# A minibinder for Rhodotorula 6-pyruvoyltetrahydropterin synthase

The target is 6-pyruvoyltetrahydropterin synthase from Rhodotorula.

Target sequence: MQVDTDTQNPSFSVPPTAQNGSSTPAPPPAPSASTAVEDQAPLVTLTHKASVQAVHRLYSKALTEQQNAGRYGALAMGVHGHTYEFEVKFRGPLCKATGQVYGNGLLEDIMHMAIHEVLSSKHLDNDLSFFLSRPSTLENVCLFVWRNINVIMAPHPYDVCEVSVESEPCPKVGGRGMSRTRVTFSGEMIGVPSLPA

Starting binder: MSENDDNDMSPEEGFKLLLQGFKGKVKFLVRRGKKMTPEVIKETKEGIREKAKEYMSPESANDPEYQKKFESAQDSYLKKEGLI

Co-folded model of the target and the binder:
């Protein structure tokens, strides 16, 4: 559907223009310290970080035992732990009067309720209903946190523009290795064929 | 048949996730110093109900028995916390 946001190609003949030209965009003083009215404000992105530890295993109820073993490997199908390192980007206009985008402690409270309270010291597959029908892959952990933050922030004008989570890989033959995987989600969706049963 | 998008969770899955979300939202508001007046509680309940429509099928989210059971769970939590 992004093509519905069929964007600024000239969908019609000539867009109306402010060819009067005499008006310059005035940077007016902040009459009410509002960033949303006739004034412009810098659009600022803040990144907040959180780290939690939890245990899980990789297993899909949509797959047979043999398919699970082939996809995830026998060691990852056993219960094991991760340290999940989250970064969440919040984007909003700078308030001239306060010099801040958000009030003190707001983002910390959001991170605590959406990430720490929910995930810390949990068994993802047993303790969280989101994972009853979804494997607890790093991708699905990222999506879960995206949903939590959106619930907490609704209906406020705060903009979550990105959630990232990083962790070491699940165990496999030969050890976990030294690499880390980062998953990033920004709310975009795409149509795909259904997965066969 | 399974749901086509995120708003097609099973009713059981949706119930638990939305109740967790409601509890989290209430804790967040209390942490932020919001007085939990009857009006604020009503707004919070309504906001979660709107989220149910985004997370579950319309048939599940609008089922009166589901809504009654869910509000009962919300009220039980609020009474336990001394907010009603």
């Amino acid at each position: 559907m992004q093509v519905d946001t069929d964007t600024q190609n000239p969908s019609f003949s000539v867009p109306p223009t402010a060819q009067n030209g005499s008006s310059t965009p005035a940077p007016p003083p902040a009459p009410s310290a509002s960033t949303a009215v006739e004034d412009q404000a810098p659009l600022v992105t803040l990144t907040h970080k959180a780290s939690v530890q939890a245990v899980h295993r990789l297993y899909s109820k949509a797959l047979t035992e043999q398919q699970n073993a082939g996809r995830y490997g026998a060691l990852a199908m056993g219960v094991h732990g991760h340290t999940y390192e989250f970064e969440v980007k919040f984007r909003g206009p700078l308030c001239k009067a306060t010099g801040q985008v958000y009030g003190n402690g707001l983002l910390e409270d959001i991170m605590h309720m959406a990430i720490h309270e929910v995930l810390s010291s949990k068994h993802l597959d047993n303790d969280l209903s989101f994972f009853l029908s979804r494997p607890s892959t790093l991708e699905n952990v990222c999506l879960f946190v995206w949903r939590n933050i959106n619930v907490i922030m609704a209906p406020h004008p705060y903009d979550v523009c990105e959630v990232s989570v990083e962790s070491e890989p699940c165990p496999k033959v030969g050890g976990r290795g030294m690499s880390r995987t980062r998953v990033t989600f920004s709310g975009e969706m795409i149509g795909v064929p259904s997965l066969p049963a | 048949m399974s749901e086509n998008d995120d708003n097609d969770m099973s009713p059981e899955e949706g119930f638990k996730l939305l109740l967790q979300g409601f509890k989290g939202k209430v804790k967040f508001l209390v942490r932020r110093g919001k007085k939990m007046t009857p009006e604020v509680i009503k707004e919070t309940k309504e906001g979660i109900r709107e989220k149910a429509k985004e997370y579950m099928s319309p048939e599940s989210a609008n089922d009166p028995e589901y809504q009654k059971k869910f509000e009962s769970a919300q009220d039980s939590y609020l009474k336990k916390e001394g907010l009603i």

All structures and outcomes here are computed rather than measured in an assay.

## The N-terminal loop and the start of helix 1

According to the prediction, D6W leaves the binder about as good at holding the target as the starting design. In the binder's loop, Asp6 only grazes target Arg147 and Met189. Trp6 rests against Met189 in a different pose, apparently without net benefit. The start remains the incumbent, the best design so far and the parent of the next variant.

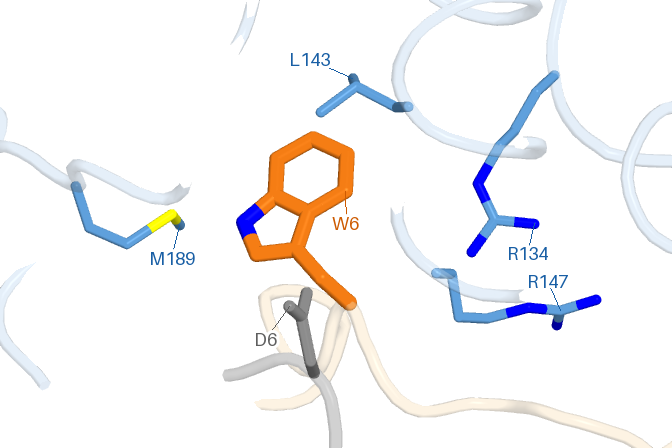
D6W near target Arg134, Arg147 and Met189, with the old side chain gray, the new one orange and target residues blue. Each close-up shows one of several predicted models, with close polar atoms joined by dashes; some don't hold up in repeat predictions, and the text doesn't count them.

Predicted binding after E13N is far worse than the incumbent's. On binder helix 1, Glu13 lies against target Ser129, hydrogen-bonds to Ser133 and forms a salt bridge with Arg134. The variant cannot be placed reliably, perhaps because the shorter, neutral asparagine cannot sustain this network.

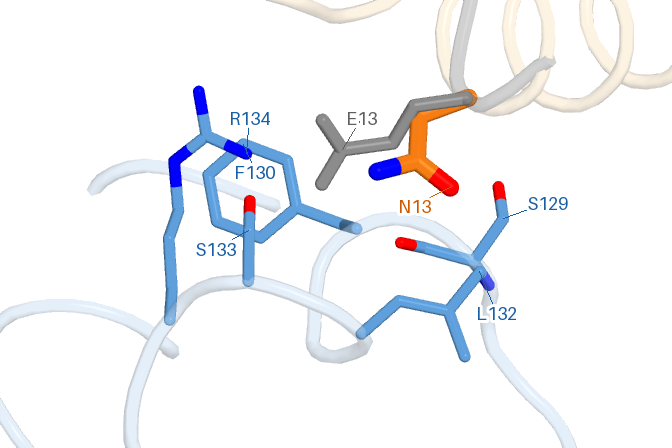
E13N laid onto the incumbent's pose, with target Ser129, Ser133 and Arg134.

With M9Q, the modelled interaction is severely undermined. Met9, in the binder's loop, nestles against target Phe130 and Arg147, whereas the glutamine variant has no dependable pose. The side chains are similar in length, so the likely problem is a polar amide replacing nonpolar packing.

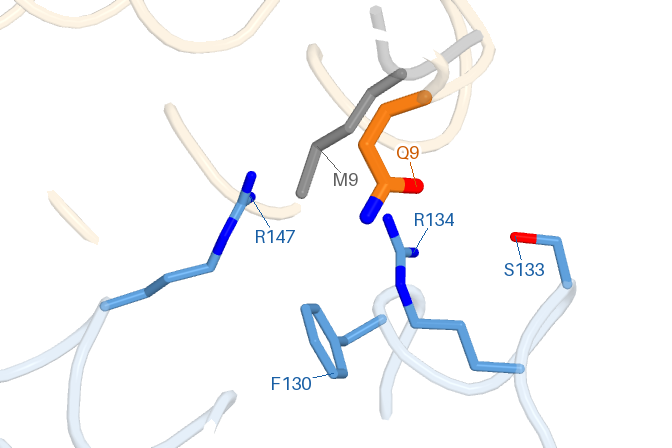
M9Q laid onto the incumbent's pose, with target Phe130 and Arg147.

## The contact faces of both helices

The F28L variant is predicted to bind far more tightly than the incumbent, and replaces it. On helix 1, Phe28 contacts target Leu106, Asp109, Ile110 and Ile152. Leu28 keeps all but Ile152, and binder Leu18 now reaches target Val151. The smaller aliphatic side chain may let the helix settle better against this largely hydrophobic patch.

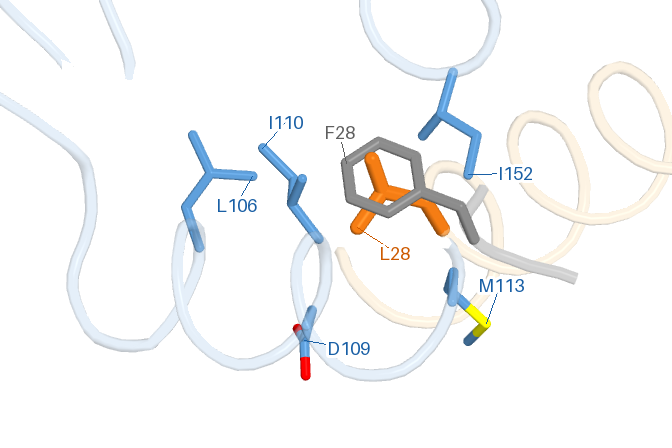
F28L with target Leu106, Asp109, Ile110 and Ile152.

The computed effect of I48M, judged against the new incumbent, is a large reduction in binding. On helix 2, Ile48 just brushes target Val151, while Met48 packs against it. Binder Leu17 also gains contact with target Arg147, and binder Gln20 a hydrogen bond to target Asn148. These added contacts do not explain the loss.

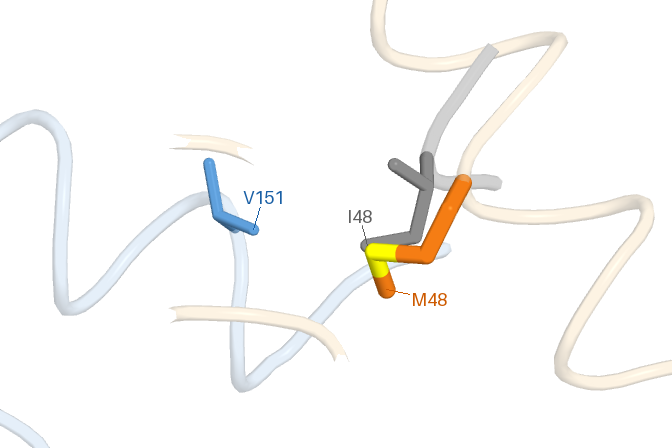
I48M beside target Val151.

According to the prediction, G47A makes the binder better at holding the target, and it joins F28L in the incumbent. Gly47, on helix 2, scarcely reaches target Ala154 and Pro155, but alanine's methyl group sits against Ala154. Both this small nonpolar contact and alanine's greater preference for helices may help.

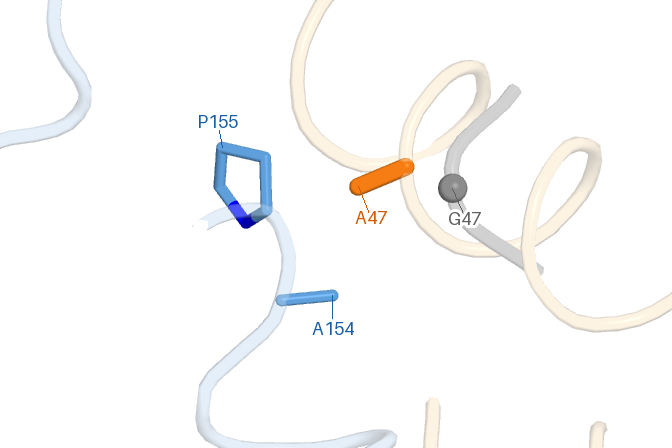
G47A with target Ala154 and Pro155.

Binding after Y55E is expected to be far worse than the incumbent's. Tyr55, on helix 2, lies against target Arg147 and Val151 and hydrogen-bonds to the Arg147 backbone. Glu55 hardly meets Arg147 despite their opposite charges, suggesting that the ring's packing matters more here than charge. The binder's loop also loses its backbone hydrogen bonds from Asn7 to target Arg147 and from Asp8 to target Arg134.

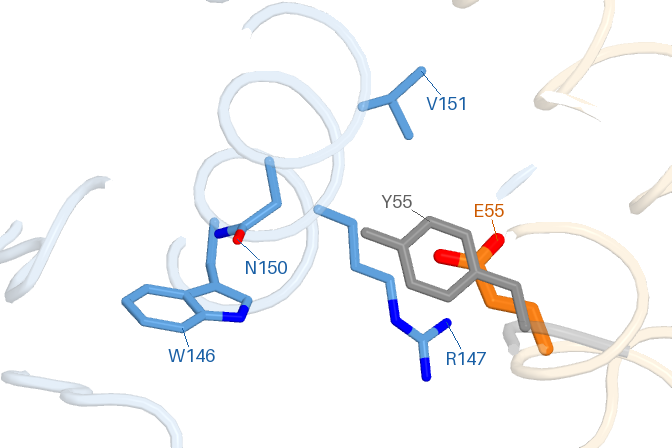
Y55E with target Arg147 and Val151.

## Charged side chains along the helices

With E13M, the predicted interaction is badly undermined. In the incumbent, binder Glu13 touches target Ser129 and Leu132, hydrogen-bonds to Ser133 and pairs with Arg134. Methionine offers length without a carboxylate, and no reliable pose emerges. Together with E13N, this suggests that neither polarity nor reach alone can replace glutamate.

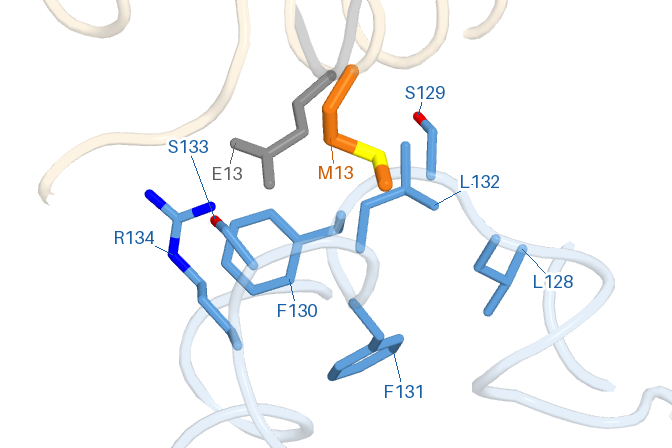
E13M laid onto the incumbent's pose, with target Ser129, Leu132, Ser133 and Arg134.

The R32K variant is predicted to bind far less tightly than the incumbent. Arg32, on helix 1, forms a salt bridge with target Asp109, hydrogen-bonds to the Asn104 backbone and leans on Leu106. In the shifted pose, Lys32 merely skims target Tyr158. Since the charge is conserved, arginine's broad guanidinium group, able to engage several partners at once, is probably what matters.

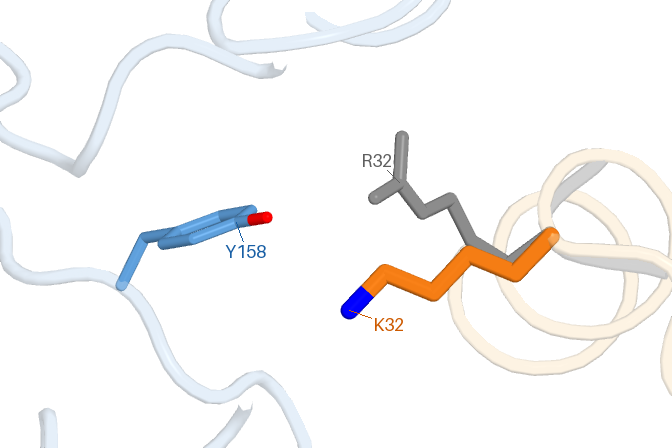
R32K near target Tyr158, with the old binder laid onto the new pose.

The modelled effect of K51Y is a large reduction in binding relative to the incumbent. Lys51, on helix 2, runs along target Asn150, Val151 and Ala154. Tyr51 retains these contacts and adds a hydrogen bond to the target's Arg147 backbone. Binder Arg31 and Arg32 gain packing, but binder Asn7 loses target Arg147 and Met189, and binder Glu12 loses target Leu132. Accommodating the ring may come at the expense of the N-terminal contacts.

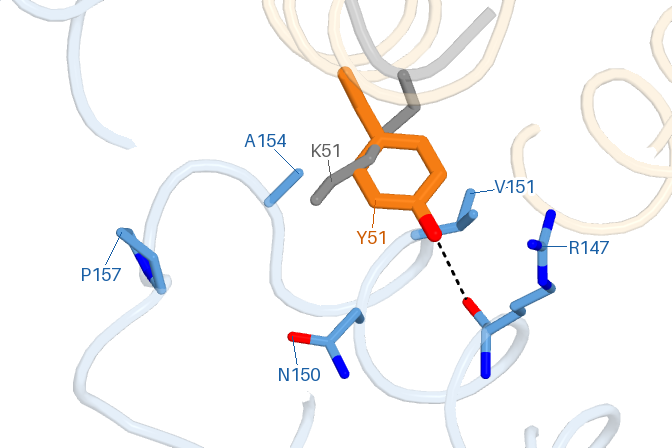
K51Y with target Arg147, Asn150, Val151 and Ala154.

## The middle and end of helix 1

According to the prediction, L28Y makes the binder far worse than the incumbent at holding the target. Binder Leu28 sits against target Leu106, Asp109 and Ile110. Tyr28 instead hydrogen-bonds to the target's Asp6 in a shifted pose, and binder Glu13 loses contacts with target Ser129 and Leu132. As with phenylalanine, an aromatic ring seems to fit this patch less well than leucine.

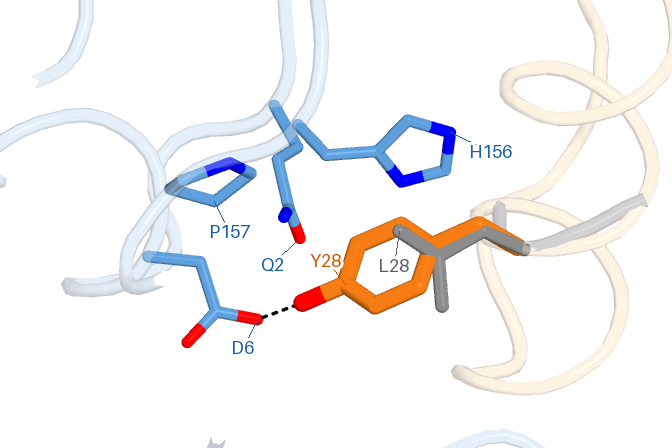
L28Y near target Gln2 and Asp6, with the old binder laid onto the new pose.

Computed binding after L28T is far worse than the incumbent's. The binder adopts a different pose in which Thr28 has no lasting contact with the target. Threonine is short, polar and less comfortable in a helix, so it probably cannot reproduce leucine's packing against target Leu106 and Ile110. Being smaller than phenylalanine is evidently not enough.

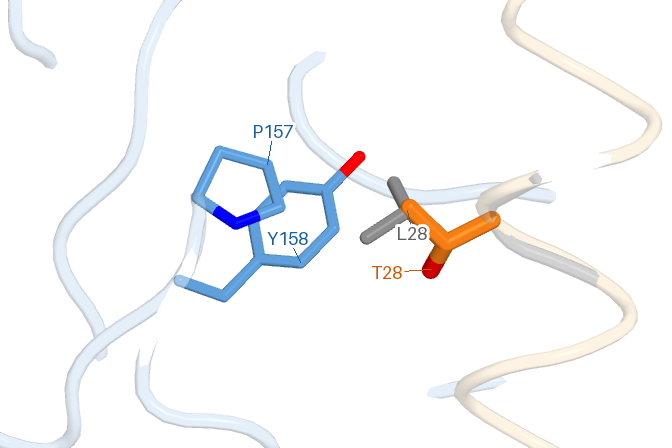
L28T near target Pro157 and Tyr158, with the old binder laid onto the new pose.

With R31Y, the predicted interaction is undermined. Binder Arg31 lies against target Asp109 and forms a salt bridge with it. Tyr31, in a different pose, hydrogen-bonds to target Thr98 and Gln100 and contacts Tyr102 and Gly103. These new partners apparently do not compensate for the lost charge pair.

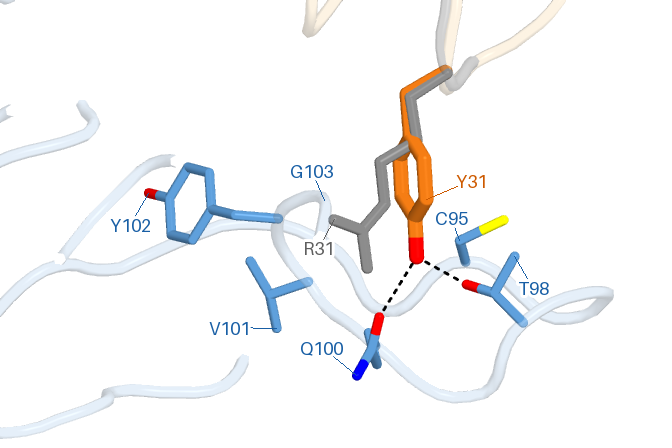
R31Y near target Thr98, Gln100 and Tyr102, with the old binder laid onto the new pose.

The G24L variant is expected to bind less tightly than the incumbent. Binder Gly24 makes only glancing contact with target Met113 and Ile152, while Leu24 presses against Val118 and Ile152. The pose shifts, adding contacts at binder Arg31 and Arg32 but removing those of Asn7 and Glu12. The extra bulk may act as a wedge, favoring one end of the interface over the other.

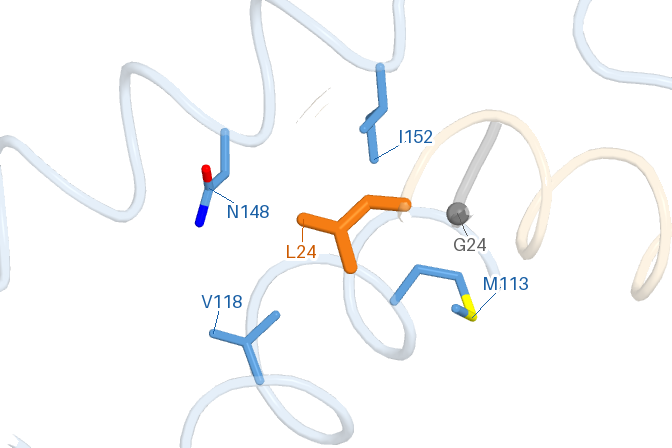
G24L with target Met113, Val118 and Ile152.

The predicted effect of L17F, judged against the incumbent, is an improvement in binding, and the mutation is kept. Binder Leu17 contacts target Phe144. Phe17 keeps that contact, extends to Phe130, Arg147, Asn148 and Val151, and hydrogen-bonds through its backbone to Ser129. Binder Arg32 also gains packing against target Asp109. The broad ring plausibly fills a partly aromatic site that leucine leaves underused.

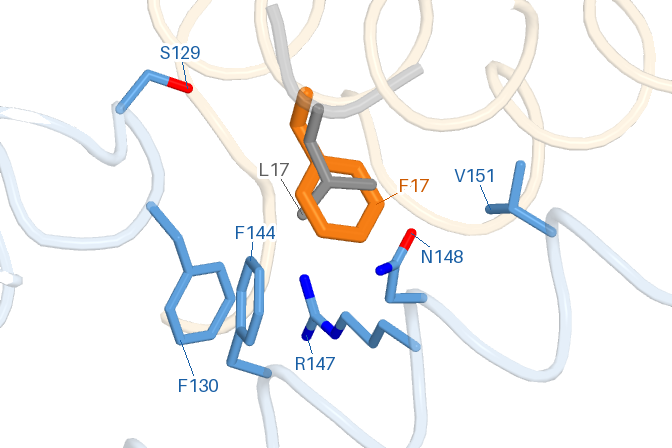
L17F with target Phe130, Phe144, Arg147, Asn148 and Val151.

## The whole interface

The best design of the series carries L17F, F28L and G47A. It is predicted to bind far better than the start, and its interface is modelled with confidence.

Final binder: MSENDDNDMSPEEGFKFLLQGFKGKVKLLVRRGKKMTPEVIKETKEAIREKAKEYMSPESANDPEYQKKFESAQDSYLKKEGLI

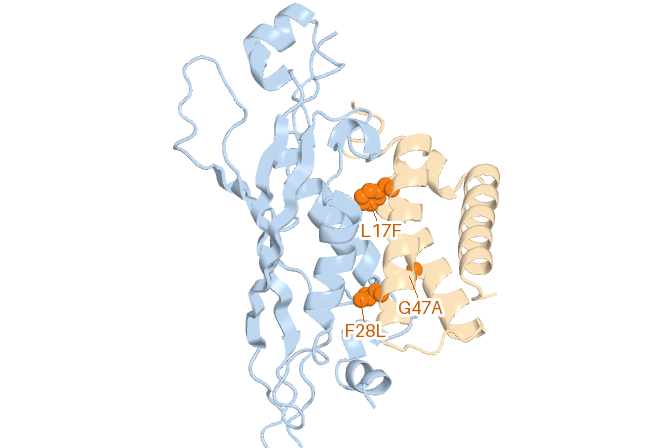
The final complex, with the target pale blue, the binder pale orange and side chains that differ from the start as orange spheres.

The predictions favor nonpolar side chains sized to each site: phenylalanine at binder position 17 against target Phe130 and Phe144, leucine at 28 beside target Ile110, and alanine at 47 against target Ala154. They also favor charged anchors toward both ends of helix 1, with Glu13 facing target Ser133 and Arg134, and Arg31 and Arg32 facing target Asp109. Elsewhere in the binder, Met9, Ile48, Lys51 and Tyr55 each fare better than the one replacement tried.

The predictions disfavor removing the carboxylate at 13, exchanging arginine for lysine at 32, placing an aromatic or a small polar residue at 28, and adding leucine's bulk at 24. Extra local contacts are a poor guide on their own, especially when the binder's N-terminal contacts disappear as they form.